Designing a nanobody against the anti-sigma B factor antagonist of Sanguibacter

A tyrosine, the only one in the target's sequence, sits on a helix at the site considered here, among a mixture of hydrophobic and charged neighbours. The target is the anti-sigma B factor antagonist from Sanguibacter, and the binder is a 113-residue nanobody. All structures and binding effects described here come from computation, not experiment.

Target sequence: MGNAEVGAFALDDKNESRWILTGEIDISVHEKFREVWSVDRRSATPVDVDMSDVTFIDSSGLRILYDARRATPEDEVPTLTNVPERVRWIIDVTGLTEMFRLVPAAPES

Starting nanobody: DVQLQASGGGSVQAGGSLRLSCVASQNLDDFFTLGWYRQVPGSQRERVALIALDYISYAGSVEGRFTISRDNAKNSIYLQMNNLKPEDSAVYYCRAFDSRLYWGQGTQVTVSS

Numbering runs sequentially along each chain, not by an antibody scheme. Every substitution is in the binder, and each mutant is compared with its parent, the best design so far. The starting nanobody has no reliably modelled position on the target.

1. What does F32->S, in CDR1, do to the starting design? It is predicted to be harmful. An aromatic ring gives way to a small polar side chain, but neither version docks convincingly, so contacts cannot explain the difference. The parent stays.

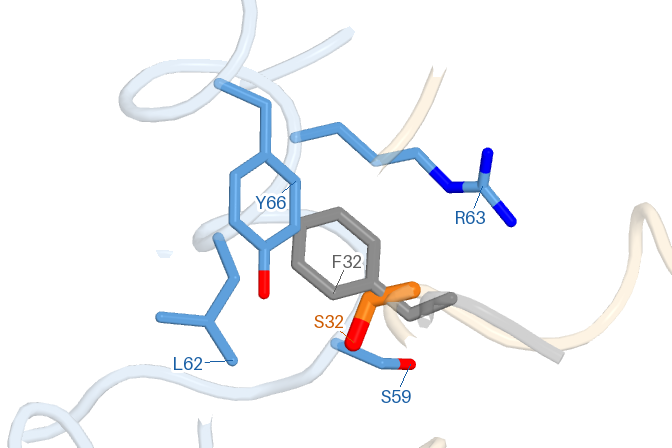
F32->S near target S59, L62, R63 and Y66, with the old side chain gray, the new one orange and target residues blue. Here and below, any dashes link polar atoms that lie close in one sampled model; the text follows the consensus of the predictions, so the two can differ.

2. How does R95->K + D98->E, in CDR3, fare? The pair is predicted to be harmless, though no help either, and is not kept. Both charges are preserved, and the binder still lacks a dependable placement.

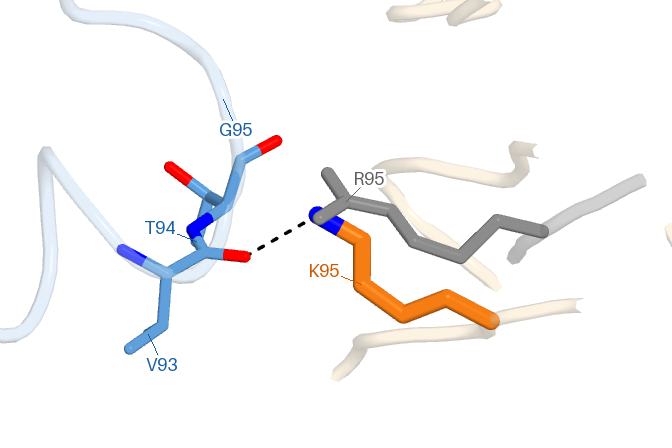
R95->K near target V93, T94 and G95.

3. What follows from A52->I, in CDR2? A large predicted gain, which makes this mutant the parent. The complex now takes a well-defined shape, with binder I52 resting against target G95 and M99. The larger hydrophobic side chain probably fills space that alanine cannot reach, giving the loop an anchor.

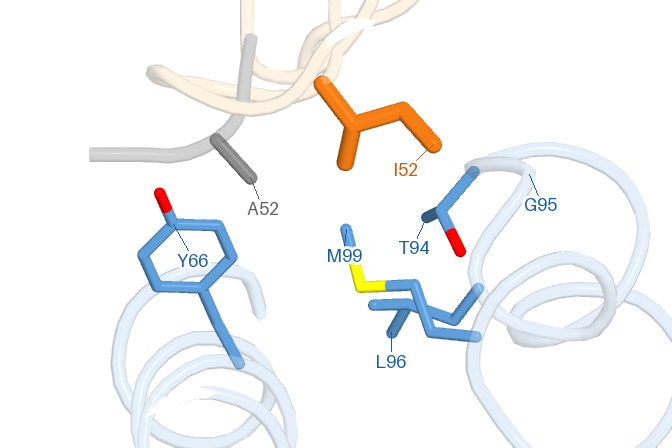
A52->I with target Y66, T94, G95, L96 and M99.

4. How does T33->A + L53->Y + D54->G + S57->A compare? It underperforms badly in silico and is discarded. In the parent, binder T33 hydrogen-bonds to the backbone of target T94, binder L53 lies against target R63 and Y66, the backbone of binder D54 bonds to that same Y66, and binder S57 grazes target E98. The mutant has no reliable docking, and the blame cannot be assigned among four substitutions.

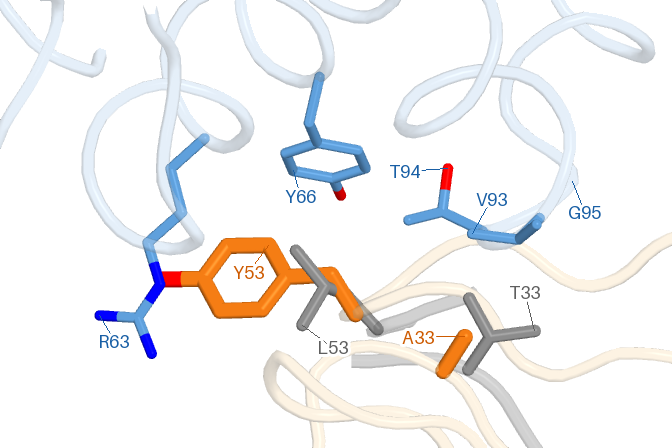
L53->Y and T33->A with target R63, Y66, V93, T94 and G95.

5. What is the effect of S99->N, in CDR3? It is predicted to strengthen binding and is carried forward. The serine makes no lasting contact, whereas the asparagine forms hydrogen bonds with target S59 that involve both side chains and backbones. Binder D98 also gains a bond to this residue. The longer amide, both donor and acceptor, seems well suited to this polar spot.

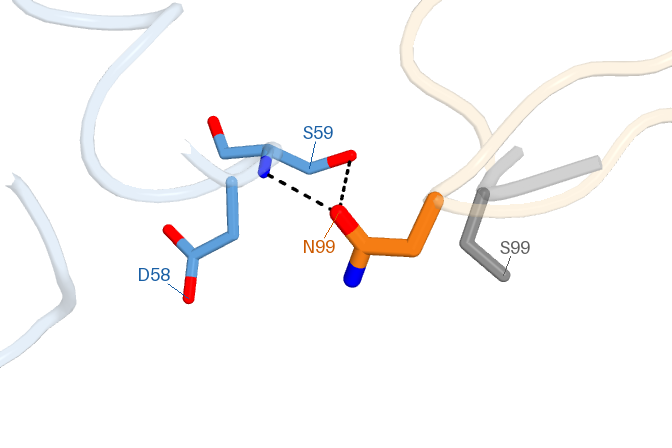
S99->N with target D58 and S59.

6. What happens with F97->Y + L101->F, both in CDR3? The mutant outperforms its parent in silico and replaces it. The ring at binder 97 keeps target I90 and T94 while trading V93 for L62. Binder 101, previously without a steady partner, now covers target W89, I90 and V93, although binder T33 stops packing against target T94. Broader hydrophobic coverage is a plausible cause, but the two substitutions are not separated here.

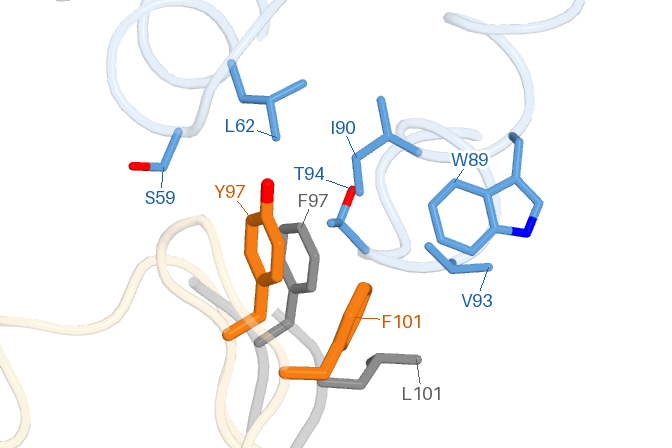
F97->Y and L101->F with target S59, L62, W89, I90, V93 and T94.

7. What does F101->H do? It is predicted to weaken binding sharply and is dropped. Of target W89, I90 and V93, histidine retains only V93. Binder Y97 also loses target L62 and I90, while binder I52 picks up target L96. A smaller, more polar ring appears to be a poor cover for this greasy patch.

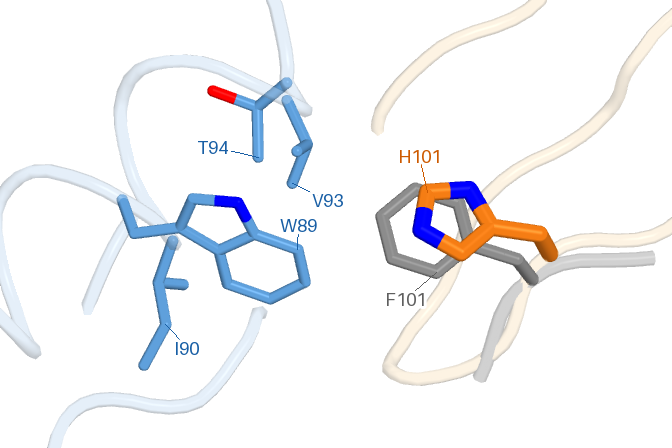
F101->H with target W89, I90, V93 and T94.

8. How does T33->V + L50->I + L53->Y + Y55->W fare? The set is predicted to boost binding and becomes the parent. In CDR1, binder V33 gives up threonine's bond to the target T94 backbone. In CDR2, binder I50 sits more firmly on target G95, binder Y53 hydrogen-bonds to target R63 while retaining Y66, and binder W55 spans target E98 as well as M99.

The neighbours adjust too. Binder I52 moves from target G95 to Y66 and L96, binder R95 gains a bond to the target T94 backbone, and binder D54 loses its bond to target Y66. No single substitution can take the credit, though L53->Y, also present in mutant 4, is evidently tolerated in this company.

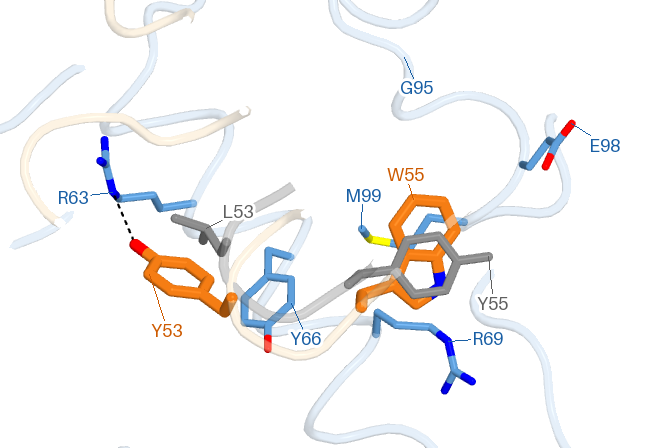
Y55->W and L53->Y with target R63, Y66, R69, G95, E98 and M99.

9. What comes of S57->A + R95->P? A large predicted loss, so the parent stands. Binder S57 no longer hydrogen-bonds to target E98, and binder 95 releases the backbone of target V93 and T94. New contacts from the binder's framework residues Y37 and R47 do not compensate. Neither replacement side chain can donate a hydrogen bond, and proline may also distort the base of CDR3.

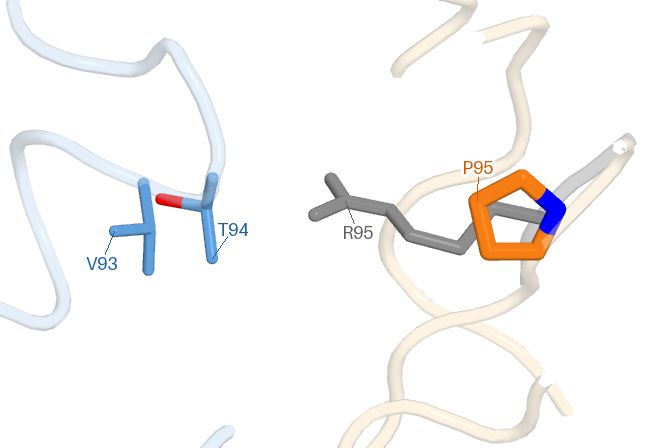
R95->P with target V93 and T94.

10. What about I50->L + D98->N? The pair is predicted to diminish binding and is not adopted. Either side chain at binder 50 rests on target G95. At binder 98, asparagine still bonds to target S59, but the salt bridge with target R63 becomes an ordinary hydrogen bond. The missing charge is the likelier cause, though it is not tested alone.

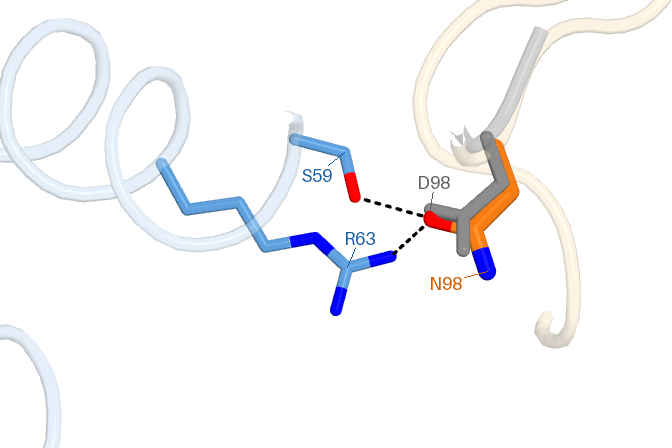
D98->N with target S59 and R63.

11. How does V33->N + W55->L compare? It underperforms by a wide margin in silico and is set aside. Binder N33 bonds to the target T94 backbone, where valine only brushes the surface. Binder L55 keeps target M99 but exchanges E98 for Y66 and R69. Binder F101 gains target W89, while binder F32, I50 and R95 lose contacts with target Y66, G95 and T94, respectively. Either removing the broad indole or adding a polar amide could be unsettling the interface.

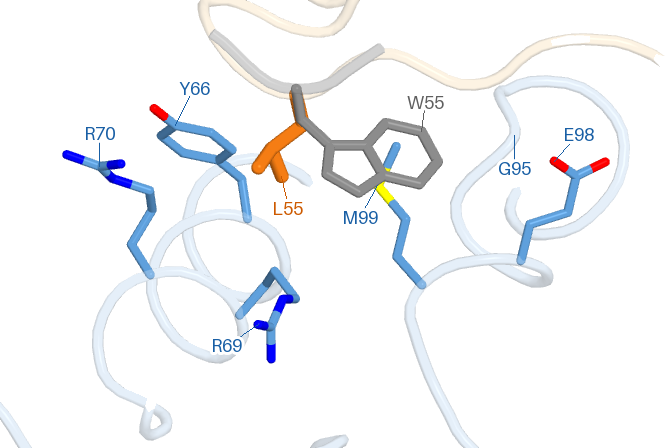
W55->L with target Y66, R69, R70, G95, E98 and M99.

12. What does D30->A, in CDR1, change? It is predicted to be essentially neutral, and the parent is retained. The aspartate only skims target R63, and alanine has no stable contact, so there is apparently little to lose.

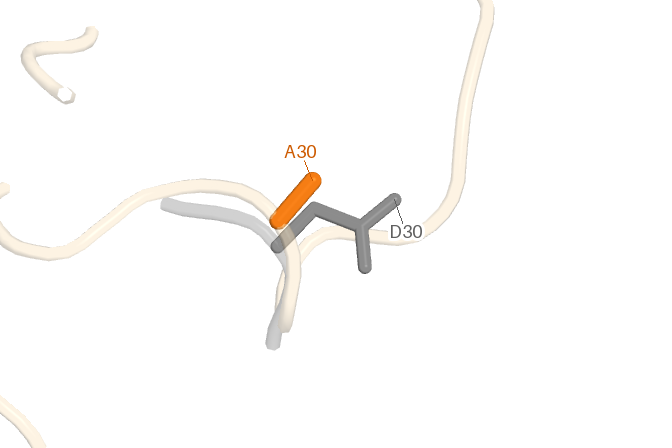
D30->A, with no target residue close enough to be drawn.

13. What is the result of I52->Y? It is predicted to be very harmful and is rejected. The tyrosine keeps target Y66 but swaps L96 for M99, and binder V33 and W55 take up contact with target L96. Meanwhile, binder F32 loses target R63 and Y66, and binder Y97 loses target L62. Together with mutant 3, this suggests a space too large for alanine and too tight for tyrosine.

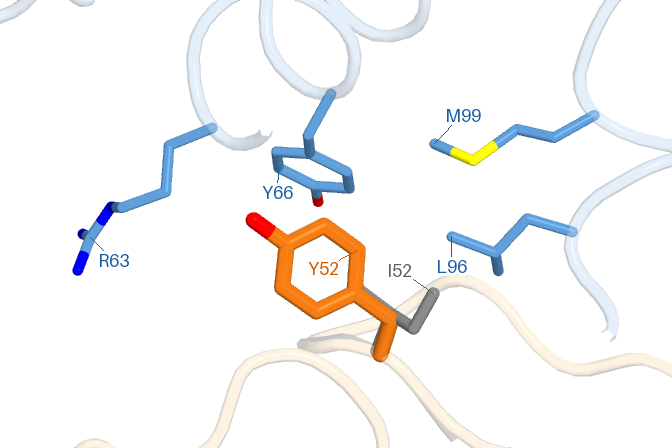
I52->Y with target R63, Y66, L96 and M99.

14. How does R95->L fare? It is predicted to weaken binding, so arginine stays. Leucine cannot replace the hydrogen bonds to the backbone of target V93 and T94, and binder S57 also loses its bond to target E98. New contacts from binder V33, Y37 and R47 fall short. Arginine probably suits this spot because it reaches exposed carbonyls at the end of a target helix.

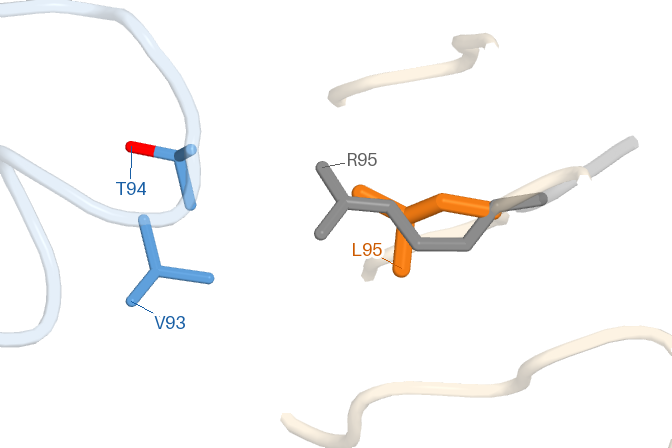
R95->L with target V93 and T94.

15. What follows from D29->S + F32->L + S57->D + D98->S? A steep predicted loss, and the mutant is discarded. No trustworthy complex remains. In the parent, binder D29 is peripheral, but binder F32 nestles among target L62, R63, Y66 and L96, binder S57 bonds to target E98, and binder D98 holds target S59 and R63. A smaller hydrophobe, a lost salt bridge and an acid placed beside an acid could each contribute.

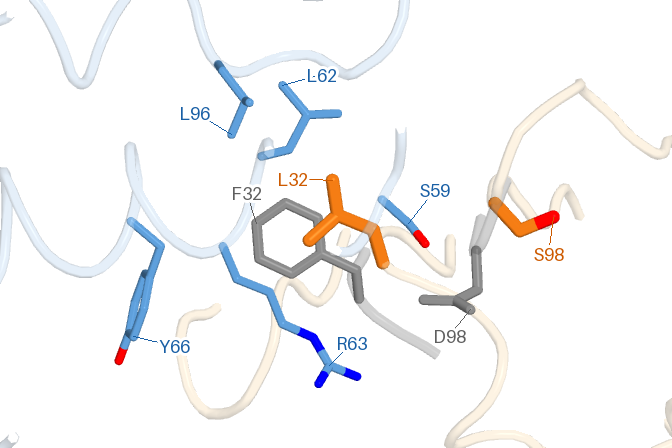
F32->L and D98->S with target S59, L62, R63, Y66 and L96.

16. What does Y53->F do? It is predicted to diminish binding and is not kept. The ring still lies against target Y66, but it now merely touches target R63 instead of hydrogen-bonding to it. The bond from binder S57 to target E98 also disappears. Since only a hydroxyl is removed, that group appears to help hold CDR2 in place.

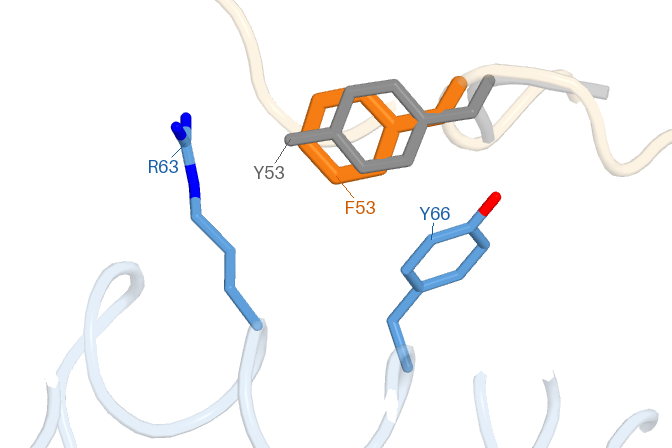
Y53->F with target R63 and Y66.

The best design overall is mutant 8, which far outperforms the start in silico and has a confidently modelled interface. It carries T33->V + L50->I + A52->I + L53->Y + Y55->W + F97->Y + S99->N + L101->F.

Final nanobody: DVQLQASGGGSVQAGGSLRLSCVASQNLDDFFVLGWYRQVPGSQRERVAIIIYDWISYAGSVEGRFTISRDNAKNSIYLQMNNLKPEDSAVYYCRAYDNRFYWGQGTQVTVSS

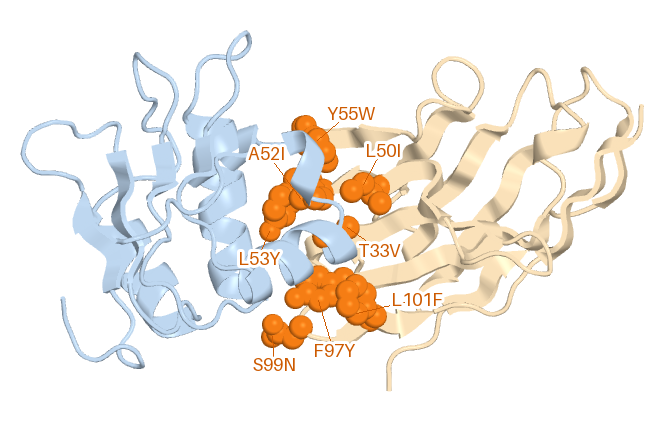
The final complex, with the target pale blue, the binder pale orange and side chains that differ from the start as orange spheres.

What does this target want from a binder? The predictions favor close-fitting hydrophobic side chains over target L62, Y66 and V93 through M99. Binder 52 does best with a medium, branched isoleucine, and binder 32 and 101 with phenylalanine. Binder I50 on target G95, W55 on target E98 and M99, and Y97 on target S59, L62 and T94 complete the cover, though none is tested alone.

Around that surface, the predictions favor matched polar groups. Target R63 takes the hydroxyl of binder Y53 and the charge of binder D98, target S59 takes the amide of binder N99, and the backbone of target V93 and T94 takes binder R95. Target E98 pairs with binder S57 and with the unchanged framework residue R47.

They disfavor alanine or tyrosine at binder 52, histidine at 101, serine at 32, leucine at 95 and phenylalanine at 53. Combinations that shrink binder W55, neutralize D98 or replace S57 also fare poorly, with the individual causes less certain.